Substitutions in a minibinder against a class I SAM-dependent methyltransferase

The target is a class I SAM-dependent methyltransferase from Rhodobacterales, or possibly one domain of it. Its site combines helices, loops and strands, with aromatic and aliphatic side chains alongside several arginines.

Target sequence: MREPQKFWNRLAPRYARMPVRDQDAYREKLRRTRMHLGPQASVLEAGCGTGSTALALADAAGHVLATDFSGKMIAIAEKKRREAGAANVEFRTAWWDELSGSYDAVLAMNVFHVLPHAEPAVGHLASLVKPGGVLVSSTTCVADNSVFARRLAPVFAAVGVFPQISIFSRAQYEAMLARAGLEIIDSWHPRRLAAWFDVARKPLPPGQPADQPAPDQPA

Starting binder, 69 residues: SDDDDEEKKLKKLAKKLRKLKKVFEKDDEDEDDDEEIDKLMAEIIKLMSDVLGEDIDEEEFINIVAFMP

In silico complex, binder last:
């Protein structure tokens, strides 16, 4: 399937260069993410692009490993890391299925909806979350967009051009998280076409005492 | 605005999408193609935003168009 790979490769650096249209929404996503971090937290970010999120969260974590499949993006991110003096952030070129380890927080910002098969990636990244830790994601669930379906979809269908990447509704994405053993504890959706921001927790095993400064609170 | 203006925008959108498709079908990558893709995507994003009545960005564009038939 050469055409879908060429399409994705041509667009991936542009997607990773995401101009932040809504700075208030971005700051709110960062604020909600920071609520689940701490000075000893180990953080993995899959699909970090040029590293803005990893660098913005550096002062809230013990260590951040941030990865992207694009070496060009990682080169930009590493330059920014050096200029910022962010000693606790490491950038690495890697694809999501090459990631390993165990983290207090795993971040997947604008990742799952651009993969050909989102659910294996959700499952794998969830497997890297420590018990009691979180998967934080920003995910577009475009199957719910009825205005696009009525006005624009006939034009795109007539041209017949774009490769398949994951199409799912909000309900389907929630089900993927549940099948991966995660429970959504915070959700935020700032506007109709925007990605859904989710914090999904991996529960502690039954019978394991919570080792926490504060009680586990429902959302 | 009126139906004729919207139909004109949709026809222009289809033309821009066909151009983008041709660039993606090339076997070789080169730097001129990257500039062409940037220009076409910006024009497509503007046309889609006009039709939707809502500004969309490059991330939203990729997520919308990649999911059709």
């Amino acid at each position: 399937m050469r055409e879908p790979q060429k399409f994705w490769n041509r667009l991936a650096p542009r997607y990773a260069r995401m101009p932040v249209r809504d700075q208030d929404a971005y700051r709110e996503k960062l604020r909600r993410t920071r609520m689940h971090l701490g000075p000893q937290a180990s953080v993995l970010e899959a699909g970090c692009g040029t590293g803005s999120t990893a660098l913005a969260l550096a002062d809230a974590a013990g260590h951040v490993l941030a990865t992207d499949f694009s070496g060009k993006m990682i080169a930009i991110a590493e330059k920014k890391r050096r200029e910022a003096g962010a000693a606790n952030v490491e950038f690495r070129t890697a694809w999501w299925d090459e990631l390993s380890g165990s983290y207090d927080a795993v971040l997947a910002m604008n990742v799952f909806h651009v993969l050909p098969h989102a659910e294996p990636a959700v499952g794998h990244l969830a497997s890297l979350v420590k018990p009691g830790g979180v998967l934080v994601s920003s995910t577009t669930c475009v199957a719910d967009n009825s205005v696009f379906a009525r006005r624009l979809a006939p034009v795109f269908a007539a041209v017949g051009v774009f490769p398949q990447i994951s199409i799912f509704s909000r309900a389907q994405y929630e089900a993927m998280l549940a099948r991966a053993g995660l429970e959504i504890i915070d959700s935020w959706h700032p506007r109709r076409l925007a990605a859904w921001f989710d914090v999904a927790r991996k529960p502690l095993p039954p019978g394991q005492p919570a080792d926490q400064p504060a009680p586990d609170q429902p959302a | 605005s009126d139906d004729d203006d919207e139909e004109k925008k949709l026809k222009k959108l289809a033309k821009k999408l066909r151009k983008l498709k041709k660039v993606f079908e090339k076997d070789d990558e080169d730097e001129d193609d990257d500039e062409e893709i940037d220009k076409l995507m910006a024009e497509i994003i503007k046309l889609m935003s006009d039709v939707l009545g809502e500004d969309i960005d490059e991330e939203e564009f990729i997520n919308i168009v990649a999911f059709m038939p």

All structures and effects on binding described here come from computed models of the complex, and none was measured. Each trial makes substitutions in the parent, the best binder so far, which is the starting design until a variant is said to replace it.

Trial 1. Suppose Phe24 to Leu is introduced into the binder. What happens to binding? Prediction: probably little change. In helix 1, Phe24 rests against target Phe7, Arg10, Leu11 and Phe162. The smaller leucine keeps only Phe7 and Arg10, suggesting that the ring's extra reach is dispensable here.

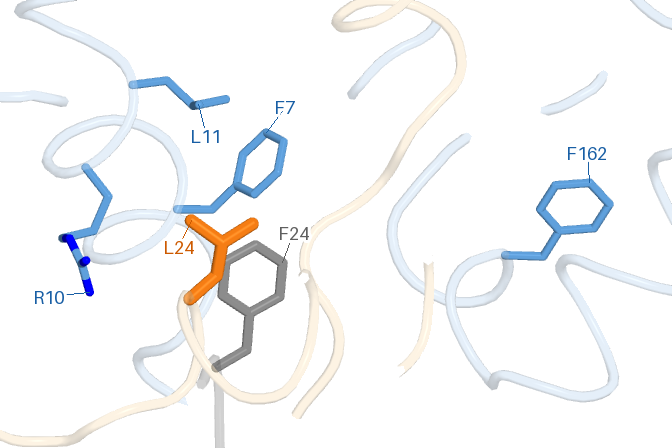
Binder Phe24 (gray) to Leu (orange), with target Phe7, Arg10, Leu11 and Phe162 (blue). Only one of the repeated predictions is pictured each time, with dashes for its possible hydrogen bonds; the discussion ignores those that don't recur across predictions.

Trial 2. Is Ile56 to Val favourable or unfavourable for binding? Prediction: neither; it looks neutral. This loop isoleucine has no stable target partner, and valine only grazes target Leu193. Gains elsewhere, including a salt bridge from binder Asp38 to target Arg17, bring no evident benefit.

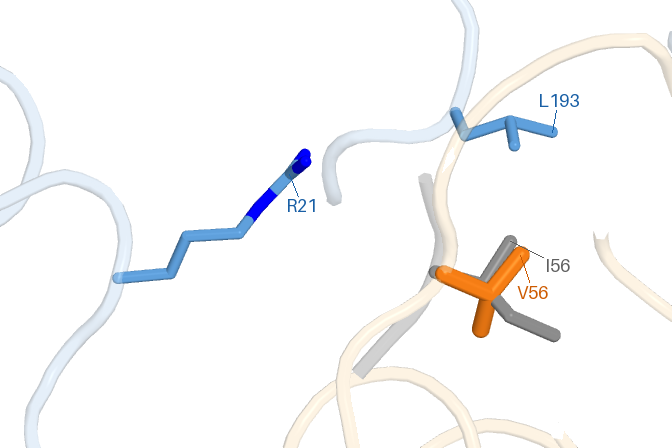
Ile56 to Val, with target Arg21 and Leu193.

Trial 3. How do Leu10 to Arg, Glu54 to Gly and Phe67 to Gln together affect binding? Prediction: unfavourably; binding suffers. In the parent, Leu10 of helix 1 meets target Val155, loop residue Glu54 pairs with target Arg192, and Phe67 in the tail lies against target His113 and Val142. The variant cannot be placed reliably, so lost hydrophobic contact and charge pairing are only possible causes.

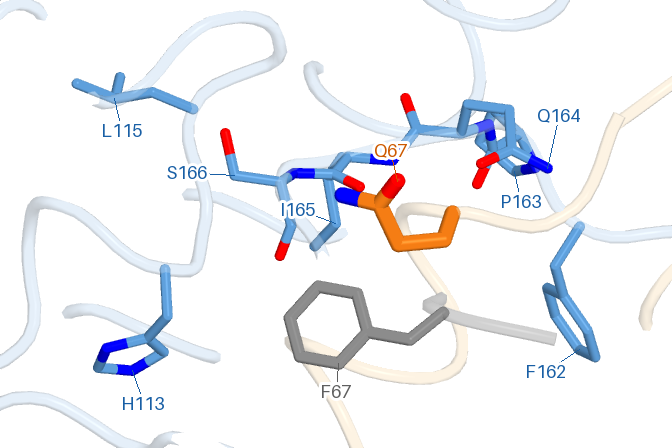
Phe67 to Gln, overlaid on the parent's pose, with target His113, Phe162 and Ile165.

Trial 4. Is combining Ile56 to Trp, Ile64 to Phe and Val65 to Met harmful or helpful? Prediction: harmful, apparently. Ile56 has no regular partner, while in helix 3 Ile64 touches target Phe148 and Val65 touches target Phe156 and Phe162. Every replacement is larger, so crowding is conceivable, but the variant's placement is uncertain and no single substitution can be blamed.

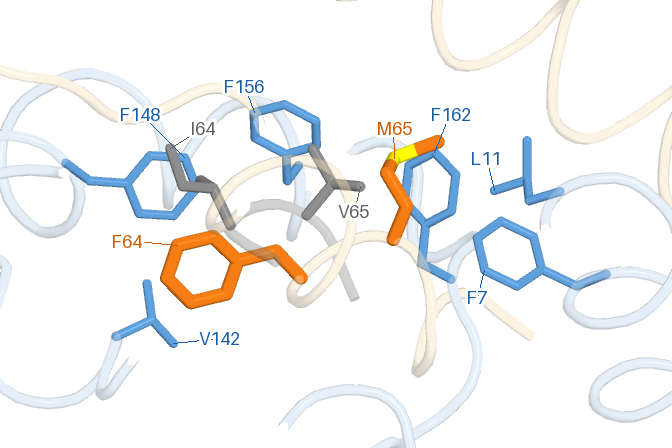
Ile64 to Phe and Val65 to Met on the parent's pose, with target Phe148, Phe156 and Phe162.

Trial 5. Does the variant with Ile37 to Met, Asp57 to Glu and Ala66 to Thr bind less well than the parent? Prediction: no, about as well. In helix 2, Met37 keeps target Arg10 but loses Arg14. Loop residue Glu57 still touches target Arg21, without the salt bridge, while Thr66 in the tail gains target Trp8 and Val114. Gains and losses may cancel.

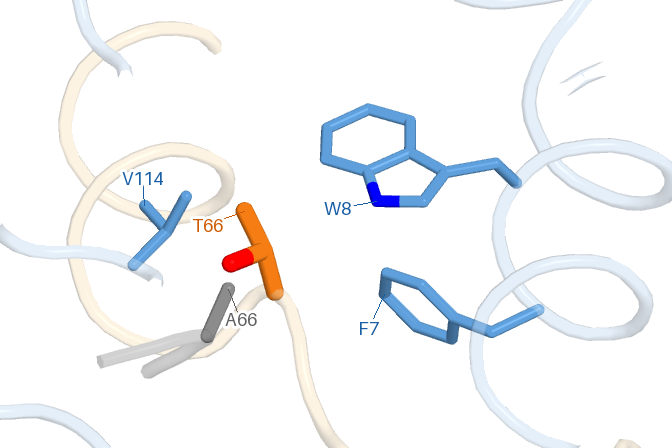
Ala66 to Thr, the parent overlaid on the new pose, with target Phe7, Trp8 and Val114.

Trial 6. Suppose Leu17 to Phe is introduced. What happens to binding? Prediction: it probably weakens. From helix 1, Leu17 nestles against target Phe156 and Val159. A rigid ring may fit this hydrophobic patch poorly, though the variant yields no dependable arrangement to confirm that.

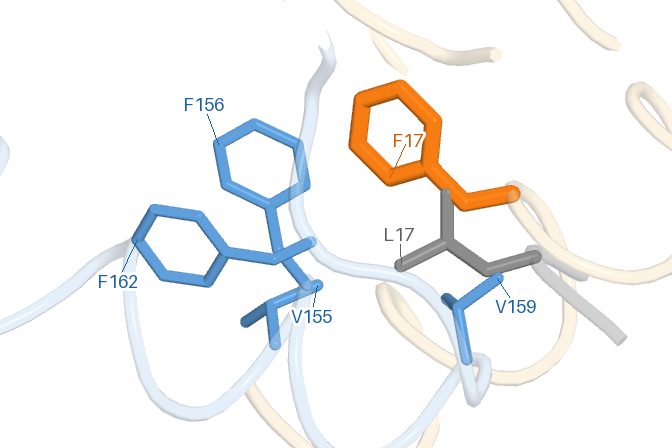
Leu17 to Phe, with target Val155, Phe156, Val159 and Phe162.

Trial 7. Are Leu10 to Trp, Glu59 to Phe and Phe67 to Leu jointly favourable or unfavourable? Prediction: unfavourable. The parent's Leu10 contacts target Val155, its Glu59 in helix 3 contacts target Met18, and its Phe67 contacts target His113 and Val142. Hydrophobic replacements seem plausible for such partners, but the modelled complex is too uncertain to explain the decline.

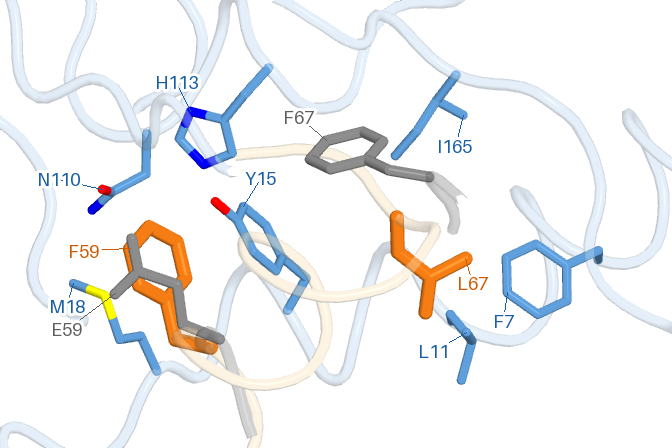
Phe67 to Leu and Glu59 to Phe on the parent's pose, with target Tyr15, Met18 and His113.

Trial 8. What is the effect of Ser49 to Lys, Asn63 to Leu and Phe67 to Leu? Prediction: unfavourable; binding declines. Ser49 in helix 2 has no lasting contact, Asn63 in helix 3 brushes target Tyr15, His113 and Thr140, and Phe67 also meets that histidine. Losing a polar amide there might matter, but the new contacts cannot be established.

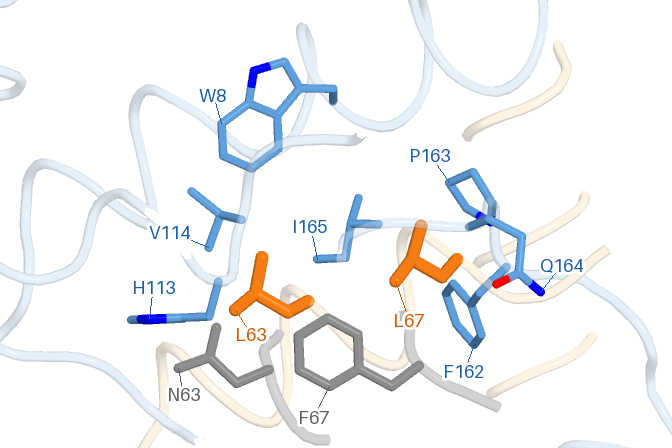
Phe67 to Leu and Asn63 to Leu on the parent's pose, with target Trp8, His113 and Val114.

Trial 9. Is combining Ala14 to Trp, Ile37 to Glu and Asp57 to Trp harmful or helpful? Prediction: neither, apparently. In helix 1, Trp14 presses on target Val155 and Val159, which alanine only skims. Glu37 turns packing against target Arg10 and Arg14 into salt bridges, while Trp57 spreads over target Arg21, Asp22 and Arg191. The salt bridges from binder Asp57 and Glu60 to target Arg21 disappear, perhaps offsetting those gains.

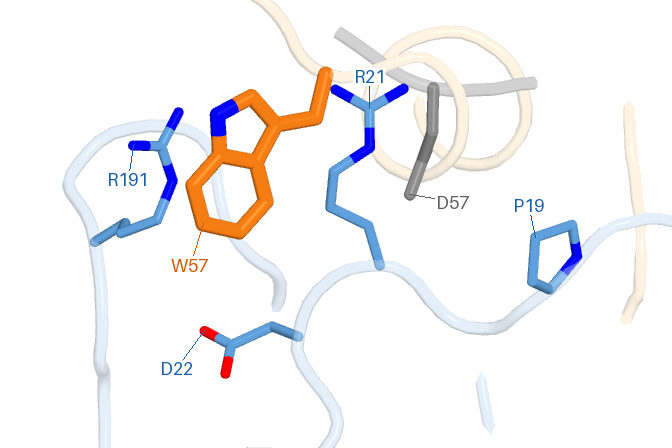
Asp57 to Trp, with target Pro19, Arg21, Asp22 and Arg191.

Trial 10. Does the variant with Asp28 to Glu, Asp57 to Glu and Phe67 to Glu bind less well? Prediction: no, much the same. Loop residue Glu28 loses a faint contact with target Arg10, and Glu57 preserves the salt bridge to target Arg21. Glu67 retains target His113 and Val142, adding Thr140, Ile165 and a hydrogen bond to the Val142 backbone, which may compensate for the ring.

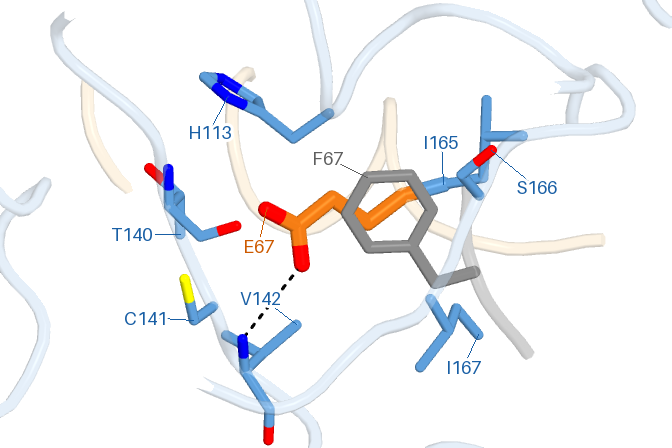
Phe67 to Glu, with target His113, Thr140, Val142 and Ile165.

Trial 11. Suppose Leu17 to Ile is introduced. What happens to binding? Prediction: it likely weakens. Leucine's fit against target Phe156 and Val159 gives way to an unsettled complex. Isoleucine is the same size but branches nearer the backbone, so shape appears to matter, as trial 6 also suggests.

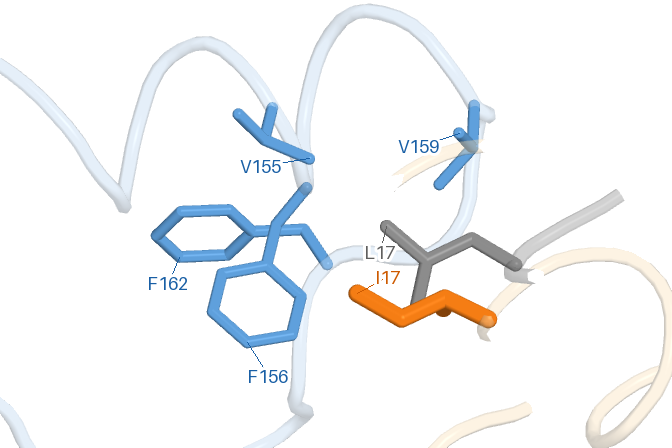
Leu17 to Ile, with target Val155, Phe156, Val159 and Phe162.

Trial 12. Is Val65 to Phe favourable or unfavourable? Prediction: strongly favourable. Valine reaches target Phe156 and Phe162, whereas phenylalanine also reaches Phe148 and Ile165, apparently filling an aromatic hollow. Binder Leu20 and Phe24 additionally gain contact with target Val161. This variant becomes the parent.

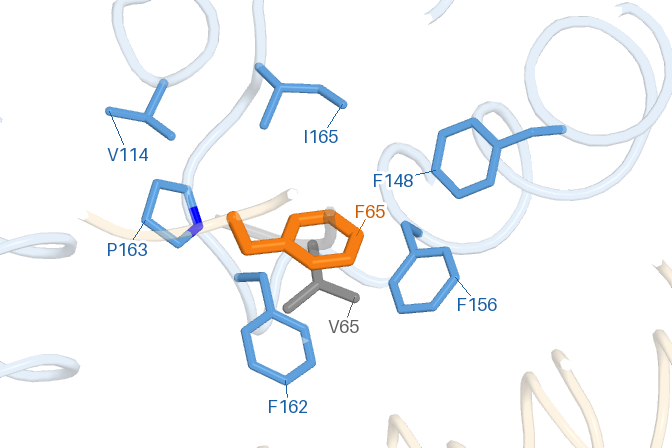
Val65 to Phe, the earlier binder overlaid on the new pose, with target Phe148, Phe156, Phe162 and Ile165.

Trial 13. How do Leu10 to Lys, Asp57 to Glu and Phe61 to Tyr affect binding? Prediction: binding suffers greatly. Lys10 keeps target Arg151 and Val155 but brings like charge near the arginine, and Glu57 switches from target Arg21 to Arg191. In helix 3, Tyr61 leaves target Phe156 and Phe162 for Met18, and the binder shifts. A hydroxyl may suit that nonpolar patch poorly, though its effect is not isolated.

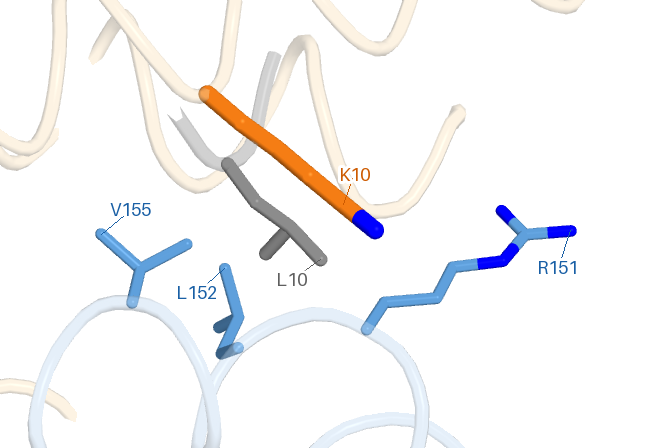
Leu10 to Lys, with target Arg151, Leu152 and Val155.

Trial 14. Is combining Leu13 to Phe, Asp33 to Glu and Met68 to Val harmful or helpful? Prediction: very harmful, apparently. In helix 1, Phe13 adds target Leu152 to Val155 and Phe156. Glu33 in helix 2 keeps the salt bridge to target Arg10, and tail position 68 remains loosely engaged. Binder Leu10, Leu20 and Phe24 lose target Val155, Phe162 and Val161 respectively, so the added bulk may displace helix 1.

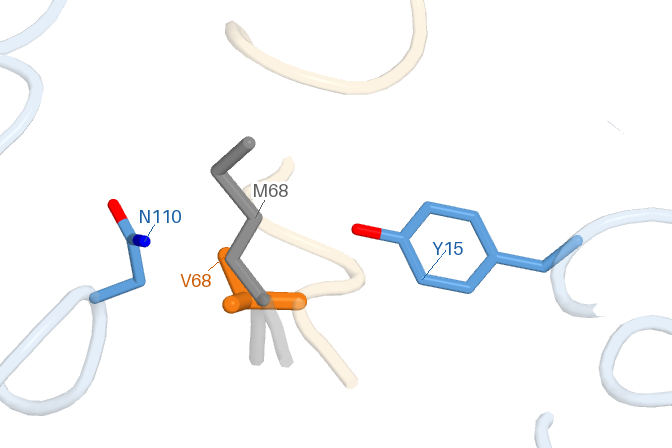
Met68 to Val, with target Tyr15 and Asn110.

Trial 15. Does the variant with Ile62 to Phe, Ala66 to Gly and Met68 to His bind less well? Prediction: no, it binds better. Phe62 in helix 3 keeps target Tyr15 and Met18, while Gly66 eases off target Trp8 and may let the tail bend. Where methionine makes only glancing contact, His68 hydrogen-bonds to target Glu45, Thr53 and, through its backbone, Tyr15, and lies against Cys48 and Met109. The three substitutions share the credit and form the new parent.

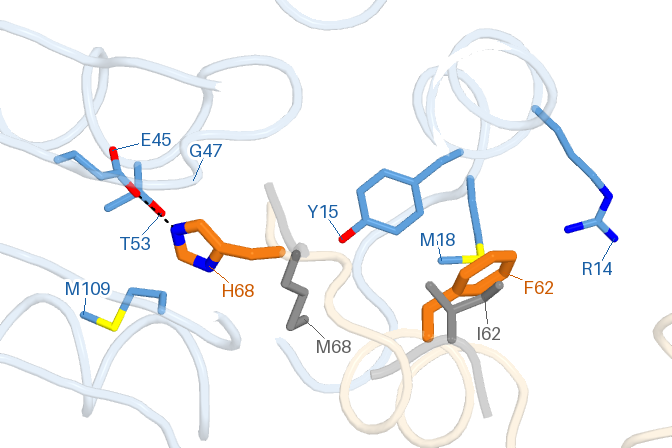
Met68 to His and Ile62 to Phe, with target Tyr15, Met18, Glu45, Thr53 and Met109.

Trial 16. Suppose Glu25 to Lys, Glu59 to Gln and Phe67 to Gly are introduced. What happens? Prediction: probably little change. Position 25 in helix 1 stays unengaged, and Gln59 trades hydrogen bonds to the backbone of target Arg21 and Asp22 for contact with Met18. Gly67 gives up the ring's packing against target Trp8, Leu11, Tyr15 and Met73. The contacts do not explain why this costs so little.

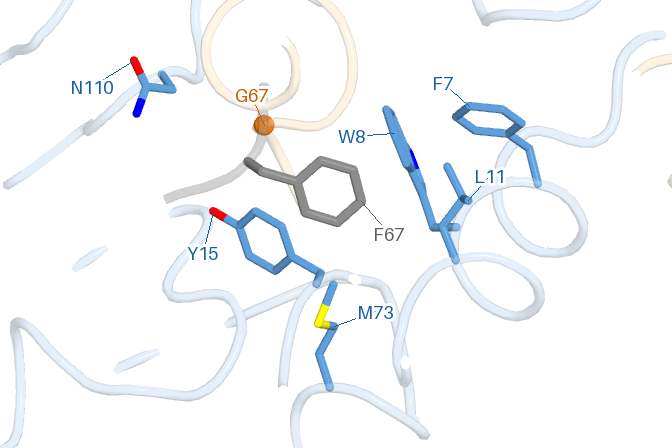
Phe67 to Gly, with target Trp8, Leu11, Tyr15 and Met73.

Trial 17. Is Phe67 to Gly alone favourable or unfavourable? Prediction: neither; it looks neutral. A backbone hydrogen bond to target Trp8 replaces the ring's contacts. Binder His68 gains target Trp8 and Gly49 while losing its bonds to Tyr15 and Glu45, suggesting an adaptable tail that depends on neither the ring nor those bonds.

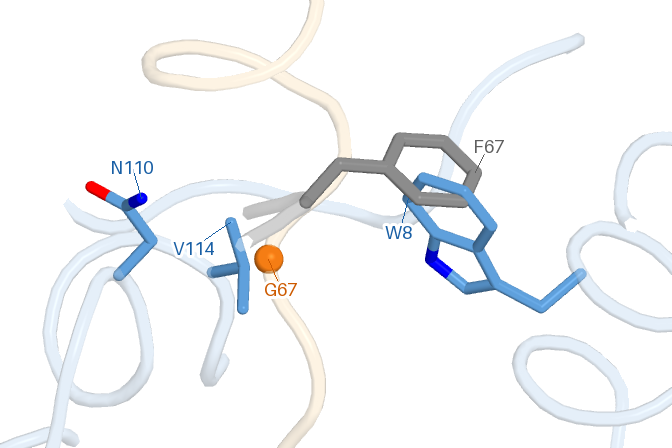
Phe67 to Gly, the parent overlaid on the new pose, with target Trp8, Asn110 and Val114.

Trial 18. What is the effect of Leu10 to Ala, Leu17 to Met and Ile37 to Thr? Prediction: binding suffers badly. Ala10 loses target Arg151 and scarcely reaches Val155. Met17 keeps target Phe156 and Val159 but loses Val155, Val161 and Phe162, and Thr37 drops already faint contacts. Thinner packing along helix 1 is a plausible cause.

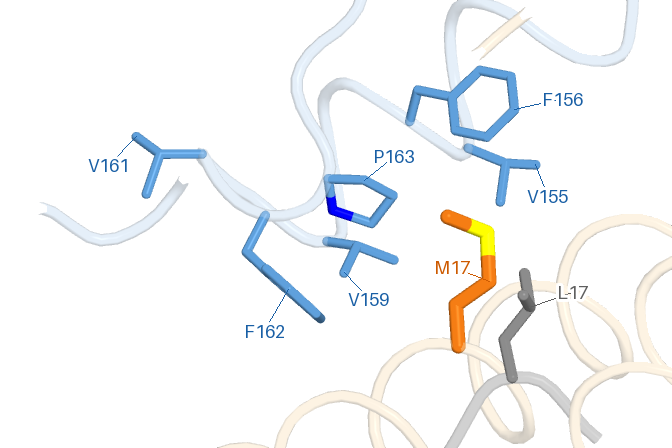
Leu17 to Met, with target Val155, Phe156, Val159, Val161 and Phe162.

The best design comes from trial 15 and carries Ile62 to Phe, Val65 to Phe, Ala66 to Gly and Met68 to His. It is predicted to bind far better than the start, with a confidently modelled interface.

Final sequence: SDDDDEEKKLKKLAKKLRKLKKVFEKDDEDEDDDEEIDKLMAEIIKLMSDVLGEDIDEEEFFNIFGFHP

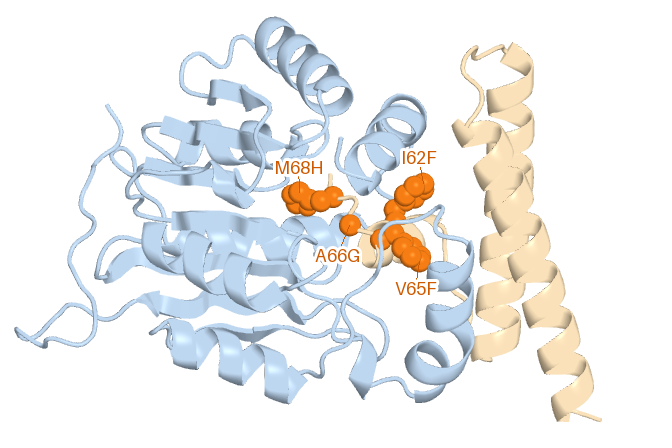
The final complex, with the target pale blue, the binder pale orange and the substituted side chains as orange spheres.

The predictions favour a binder that covers the target's hydrophobic surface around Phe148, Val155, Phe156, Val159 and Phe162. Phenylalanine at binder position 65 has the clearest support, followed by leucine at 17. Binder Leu10, Leu13 and Phe61 also look worth keeping, although that evidence comes from combined substitutions. Elsewhere, acidic binder residues such as Asp33, Asp38 and Glu54 pair with target arginines. Binder His68, accompanied by Phe62 and Gly66, offers a polar ring to the region around target Thr53.

The predictions argue against reshaping binder Leu17, and more tentatively against changing the size or charge of Leu10, enlarging Leu13 or adding a hydroxyl to Phe61. Binder positions 24, 57 and 67 tolerate some change, and extra contacts alone do not ensure better predicted binding.